Designing a minibinder against nucleoside 2-deoxyribosyltransferase

A phenylalanine sits amid a hydrophobic, largely helical patch on our target, nucleoside 2-deoxyribosyltransferase from Katanobacteria. Facing it is a 91-residue minibinder. All structures here are computed, and each outcome reflects a prediction about the interface, not a measured affinity.

Target: MKCYIGYKFSNIADKQDLKMKVLSLAEHIISTGNTTFVLGRDVQNWHSSPFPMLKTLPHVFINMFKCDCLISLVTDNSTSTGLLVENILATLLMKKRGFLVVNPVNKHIYNFLSDPEFTLIFNNDEELPKSTDILLDRLKNSL

Starting binder: SSSSSKSKLRSKLRRILEELLKNEDNEDDAESIIKKNAALLYLIMVRNGLISYDPYDSDSKKLAEELYAAMSEEAREAVKSGTFEEYVLRQ

Here is the predicted structure of the unmutated complex.
Amino acid sequence: MKCYIGYKFSNIADKQDLKMKVLSLAEHIISTGNTTFVLGRDVQNWHSSPFPMLKTLPHVFINMFKCDCLISLVTDNSTSTGLLVENILATLLMKKRGFLVVNPVNKHIYNFLSDPEFTLIFNNDEELPKSTDILLDRLKNSL
Amino acid sequence: SSSSSKSKLRSKLRRILEELLKNEDNEDDAESIIKKNAALLYLIMVRNGLISYDPYDSDSKKLAEELYAAMSEEAREAVKSGTFEEYVLRQ
Repeated sequence: MKCYIGYKFSNIADKQDLKMKVLSLAEHIISTGNTTFVLGRDVQNWHSSPFPMLKTLPHVFINMFKCDCLISLVTDNSTSTGLLVENILATLLMKKRGFLVVNPVNKHIYNFLSDPEFTLIFNNDEELPKSTDILLDRLKNSL
Repeated sequence: SSSSSKSKLRSKLRRILEELLKNEDNEDDAESIIKKNAALLYLIMVRNGLISYDPYDSDSKKLAEELYAAMSEEAREAVKSGTFEEYVLRQ
């Protein structure tokens, strides 16, 4: 599967930690015979601000159209307009969507966009690969 | 009418994506395609509650401002007068 990896990067307290989590997730997905798109890695070279929205949206649109699924990594309680845009776009394009949510993050902000079957909660970085495997299997079988 | 409106928005979004795919190797052409469709993209954001001008959400405000500035003066006038959805769907 080609997996679009969504995450919030703006206004994150530890951006280096988030970057490493996102890259580790992408590496794990690749190791299981899949491909990934990561906006920070592939387009923005991890530049977070200012976000040139008119130059970035074409990449989001094109890669969301080409992907098989969107996987959203939720690591804090704060709102992300970018992640919400990505999830709305995936819904309009009828893409399968999944969430990987770190406990104890309150996922209330994304509840109207999430399906419990495709939402995995994990407690720490050691659990992330296992939760990812479960999610990938569910997404693959739903395609 | 809400169902018909969603169908029209999805069709228009698909057409934008097709045009972007034809020009994916040229970032200036891709940016121009986004600017040409700024009113539609603004409407999609308003319909989904992403454009609230929340003073505590700078990312939402910045995106909305860029799209609003990129749309035509006629489209901006339709936003101010409350006729924006009808204007966009007629295009």

That phenylalanine is the target's F61. Each step makes a substitution in the parent, the best binder so far.

Problem. The binder's E66, in helix 3, rests against target L54. What does E66->F do?

Solution. The variant is predicted to bind more weakly. It has no reliable pose, so contacts cannot tell us why, but a hydrophobic neighbour evidently does not guarantee a welcome for a ring.

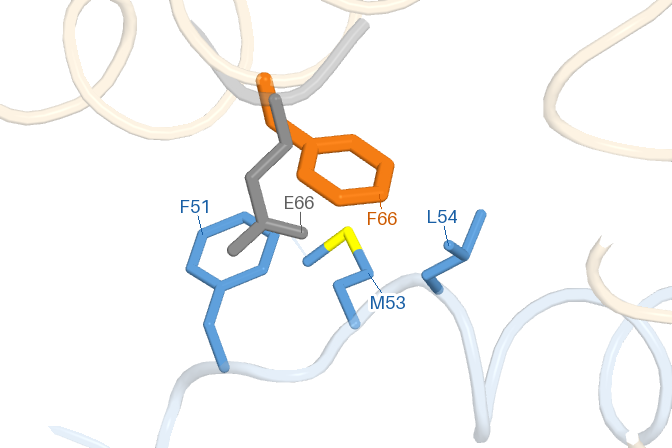
E66->F near target F51, M53 and L54, with the old side chain gray, the new one orange and target residues blue. Dashes in these pictures mark polar contacts in a single prediction; the description keeps to bonds found in a majority of the models.

Problem. In helix 1, binder L13 lies against target F61, L89 and L92. How does L13->W fare?

Solution. Binding is predicted to weaken. The model cannot place this variant confidently; perhaps the rigid indole is too large for the space.

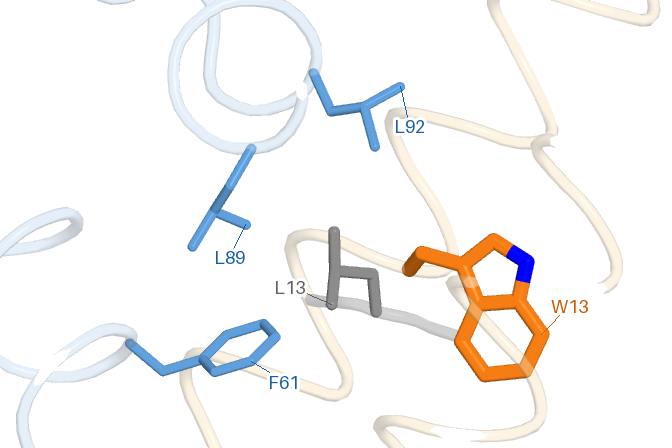
L13->W beside target F61, L89 and L92.

Problem. Further along helix 1, L20 meets target P58, F61 and I62. What about L20->E?

Solution. This is predicted to weaken binding. No dependable pose emerges, but burying a carboxylate among nonpolar groups would probably be costly.

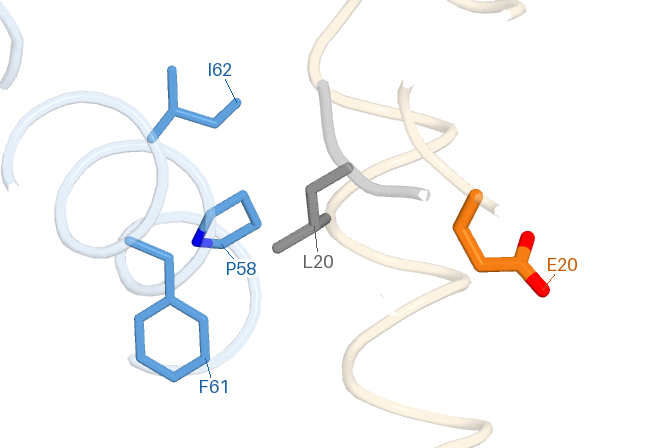
L20->E overlaid on the parent's pose, with target P58, F61 and I62.

Problem. What if the same leucine, against target P58, F61 and I62, becomes aromatic through L20->Y?

Solution. Weaker binding is predicted, again with an uncertain pose. Tyrosine's bulk or its hydroxyl may be a poor match for this surface.

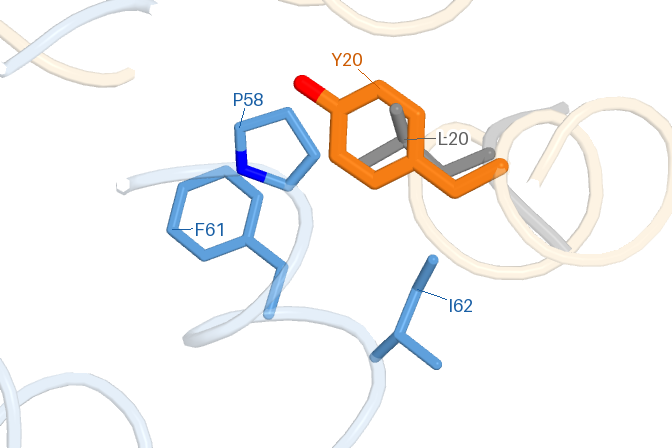
L20->Y beside target P58, F61 and I62.

Problem. Binder N26, in a loop, has no lasting contact with the target. What follows from N26->S?

Solution. The variant is predicted to bind more tightly and becomes the parent. Serine makes no steady contact either, so the contacts leave the gain unexplained.

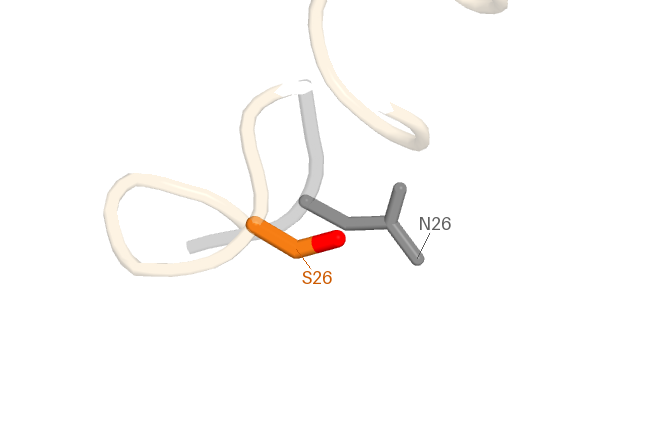
N26->S, with no target residue close enough to draw.

Problem. Back at L20, beside target P58, F61 and I62, how does L20->F compare?

Solution. It is predicted to bind far more weakly, with no trustworthy pose. Since phenylalanine lacks tyrosine's hydroxyl, the ring's size or shape looks the likelier difficulty for both.

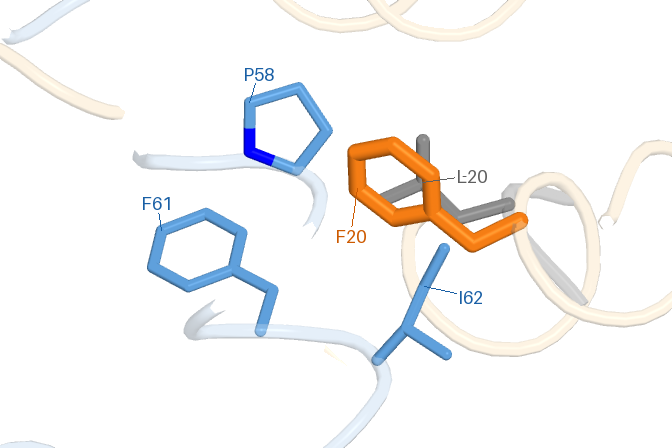
L20->F overlaid on the parent's pose, with target P58, F61 and I62.

Problem. Binder A70, in helix 3, makes no regular target contact. What does A70->F bring?

Solution. The prediction is weaker binding. Without a reliable pose the cause stays open, though the ring might crowd the binder's own helices.

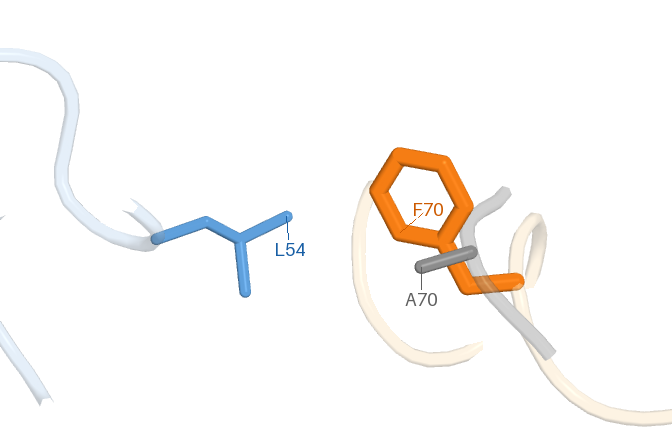
A70->F near target L54.

Problem. In helix 2, binder E27 hydrogen-bonds to target H59. What happens with E27->D?

Solution. The substitution is predicted to weaken binding. Aspartate only grazes H59, suggesting that the same charge on a shorter arm cannot maintain the bond.

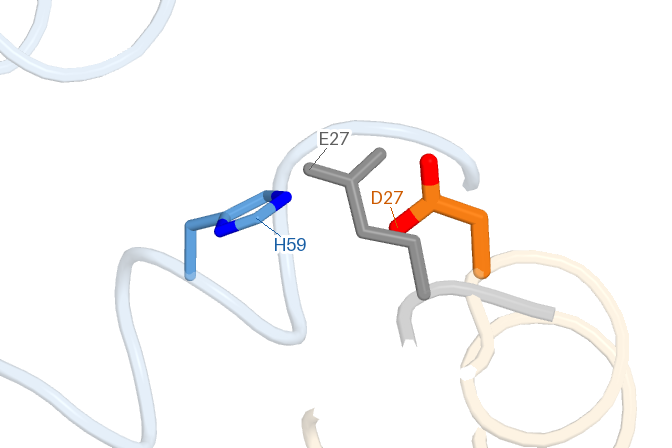
E27->D beside target H59.

Problem. In the current parent, binder E66 touches target L54 and hydrogen-bonds to the backbone of M53 and L54. And E66->G?

Solution. Much weaker binding is predicted, and the pose is unresolved. Glycine has no side chain to make those bonds and may also loosen helix 3.

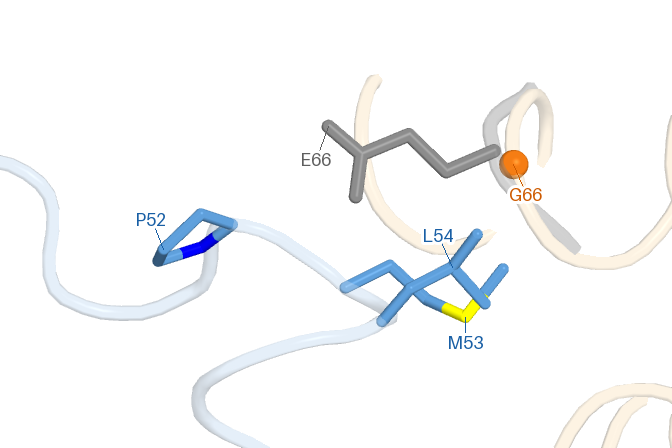
E66->G near target P52, M53 and L54.

Problem. Binder L17, in helix 1, contacts target F61, F65 and L93. What is the effect of L17->A?

Solution. This is predicted to strengthen binding, and it joins S26 in the parent. Alanine keeps only the F65 contact here. A small, helix-favoring residue may let the surrounding side chains settle better.

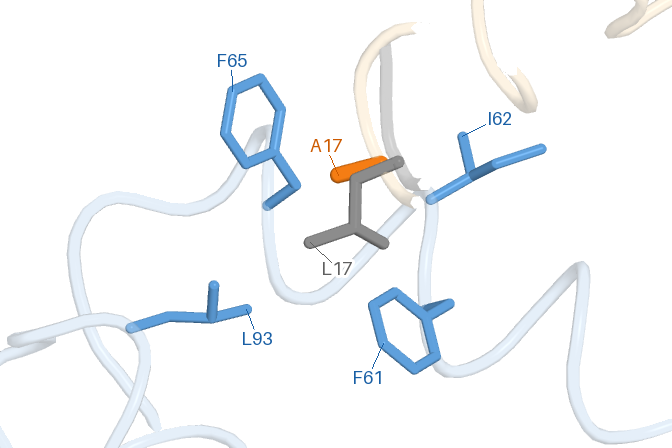
L17->A among target F61, I62, F65 and L93.

Problem. With A17 a turn away, L20 still meets target P58, F61 and I62. How does L20->F fare now?

Solution. It is predicted to bind more weakly, though the penalty is smaller than before. The ring reaches the same partners, while binder I34 gains contact with target L54 and binder K35 loses it. Alanine may have made some room, but leucine apparently still fits better.

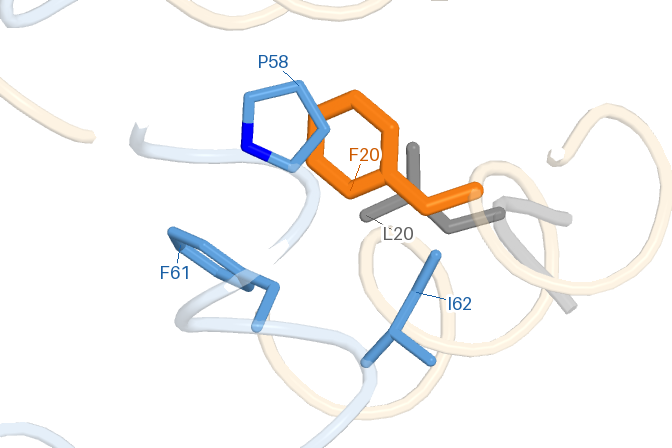
L20->F beside target P58, F61 and I62.

Problem. From helix 2, binder I34 presses on target L57, P58 and F61. What of I34->F?

Solution. Binding is predicted to weaken greatly. Phenylalanine touches the same residues, so the list of contacts does not explain the loss; a flat ring may sit awkwardly where a branched chain fitted.

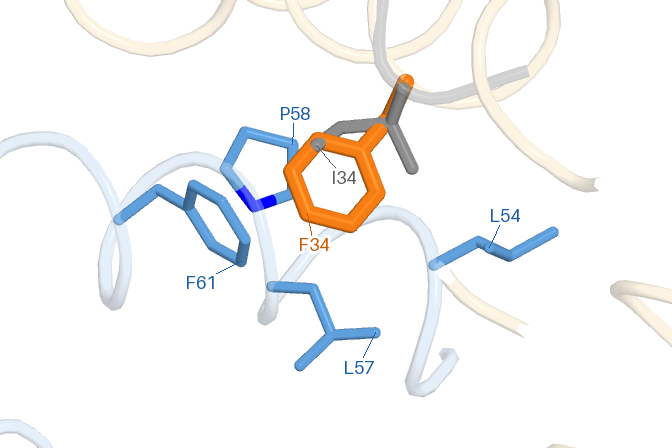
I34->F among target L54, L57, P58 and F61.

Problem. Binder E66 now rests on target M53. What does reversing its charge with E66->K do?

Solution. The variant is predicted to bind more weakly. Lysine lies against target L54, but cannot accept hydrogen bonds from backbone amides. Neither can the phenylalanine or glycine substitutions supply such a side chain, which may explain all these losses, although glutamate's bonds appear in only some models.

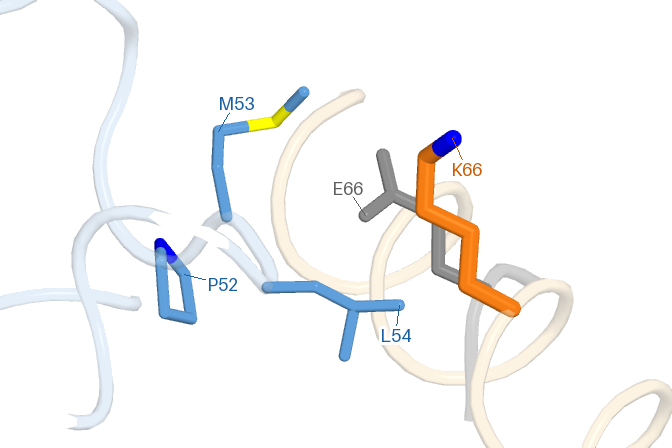
E66->K near target P52, M53 and L54.

Problem. Binder L13 still contacts target F61, L89 and L92. How does L13->M turn out?

Solution. Tighter binding is predicted, so M13 is carried forward. Methionine keeps F61 and L92 but lets go of L89, and binder R10 loses a hydrogen bond to the L92 backbone. A slim, flexible chain may adapt here better than leucine or tryptophan.

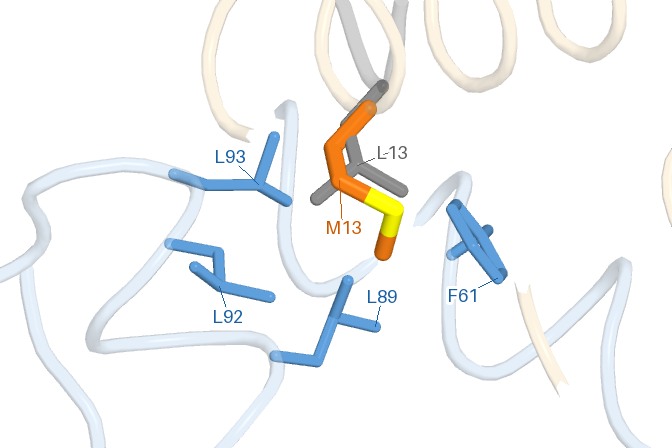
L13->M among target F61, L89, L92 and L93.

Problem. Consider L20 again, against target P58, F61 and I62. What does L20->D do?

Solution. It is predicted to weaken binding sharply. Aspartate retains only I62, and the neighbours shift: binder M13, A17 and I33 pick up target L93, F61 and P58 respectively, while binder R10, I16 and L21 lose L92, F61 and F65. As with glutamate, charge probably suits this nonpolar patch badly.

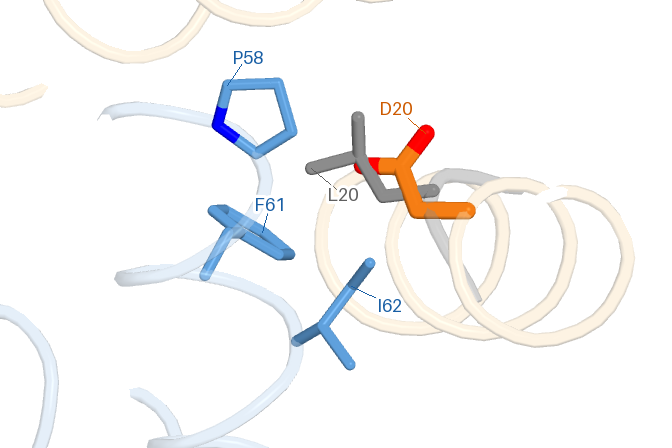
L20->D beside target P58, F61 and I62.

Problem. Binder D57, in a loop, just brushes target T81. What comes of D57->N?

Solution. The variant is predicted to bind more tightly and is kept. Asparagine hydrogen-bonds to target T79 and T81, perhaps because its amide can donate as well as accept. Binder D59 gains a hydrogen bond to target S10, and binder M45 meets target I88, while binder L50 leaves L84 and I88.

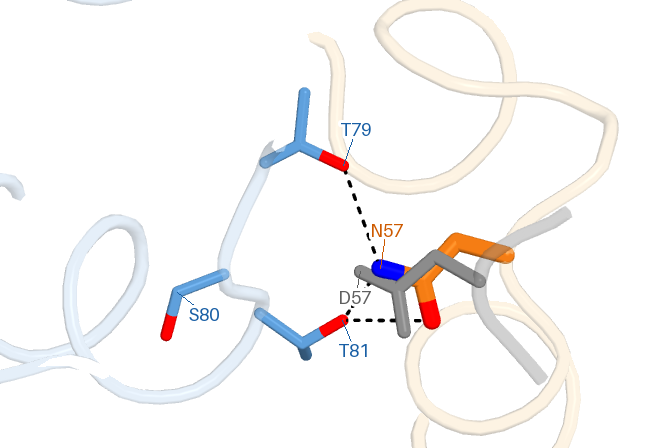
D57->N beside target T79, S80 and T81.

The best design overall carries L13->M + L17->A + N26->S + D57->N. It has a confidently modelled interface and is predicted to bind far more tightly than the start.

Final binder: SSSSSKSKLRSKMRRIAEELLKNEDSEDDAESIIKKNAALLYLIMVRNGLISYDPYNSDSKKLAEELYAAMSEEAREAVKSGTFEEYVLRQ

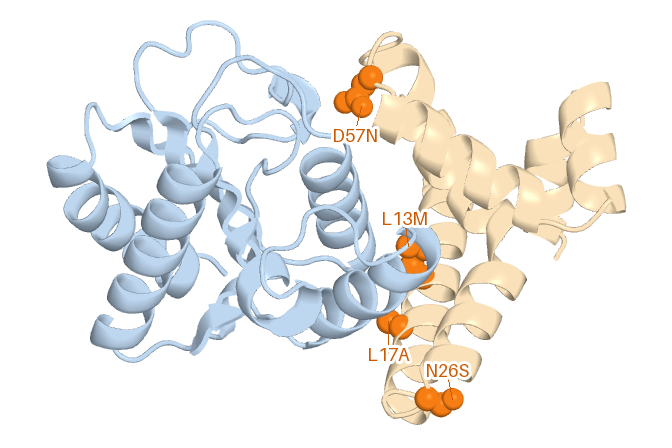
The final complex, with the target pale blue, the binder pale orange and side chains that differ from the start as orange spheres.

What does this target want? The predictions favor moderately sized aliphatic side chains around its F61: flexible methionine at binder position 13, leucine at 20 and isoleucine at 34, with a small alanine at 17 facing target F61 and F65. Binder I16 and L41 also cover F61, while M45 lies on target V85, I88 and L89, and L63 and L67 meet target M53 and L54.

Around the rim, the predictions favor polar groups of suitable reach: glutamate at binder 27 for target H59, glutamate at 66 for the backbone of target M53 and L54, and asparagine at 57 for target T79 and T81. Binder E24 adds a salt bridge to target K66, and serine is preferred at 26 for reasons unseen. The predictions argue against acids at binder 20, glycine or lysine at 66, and the aromatic rings tried at 13, 20, 34, 66 and 70. On this surface, fit appears to matter more than bulk.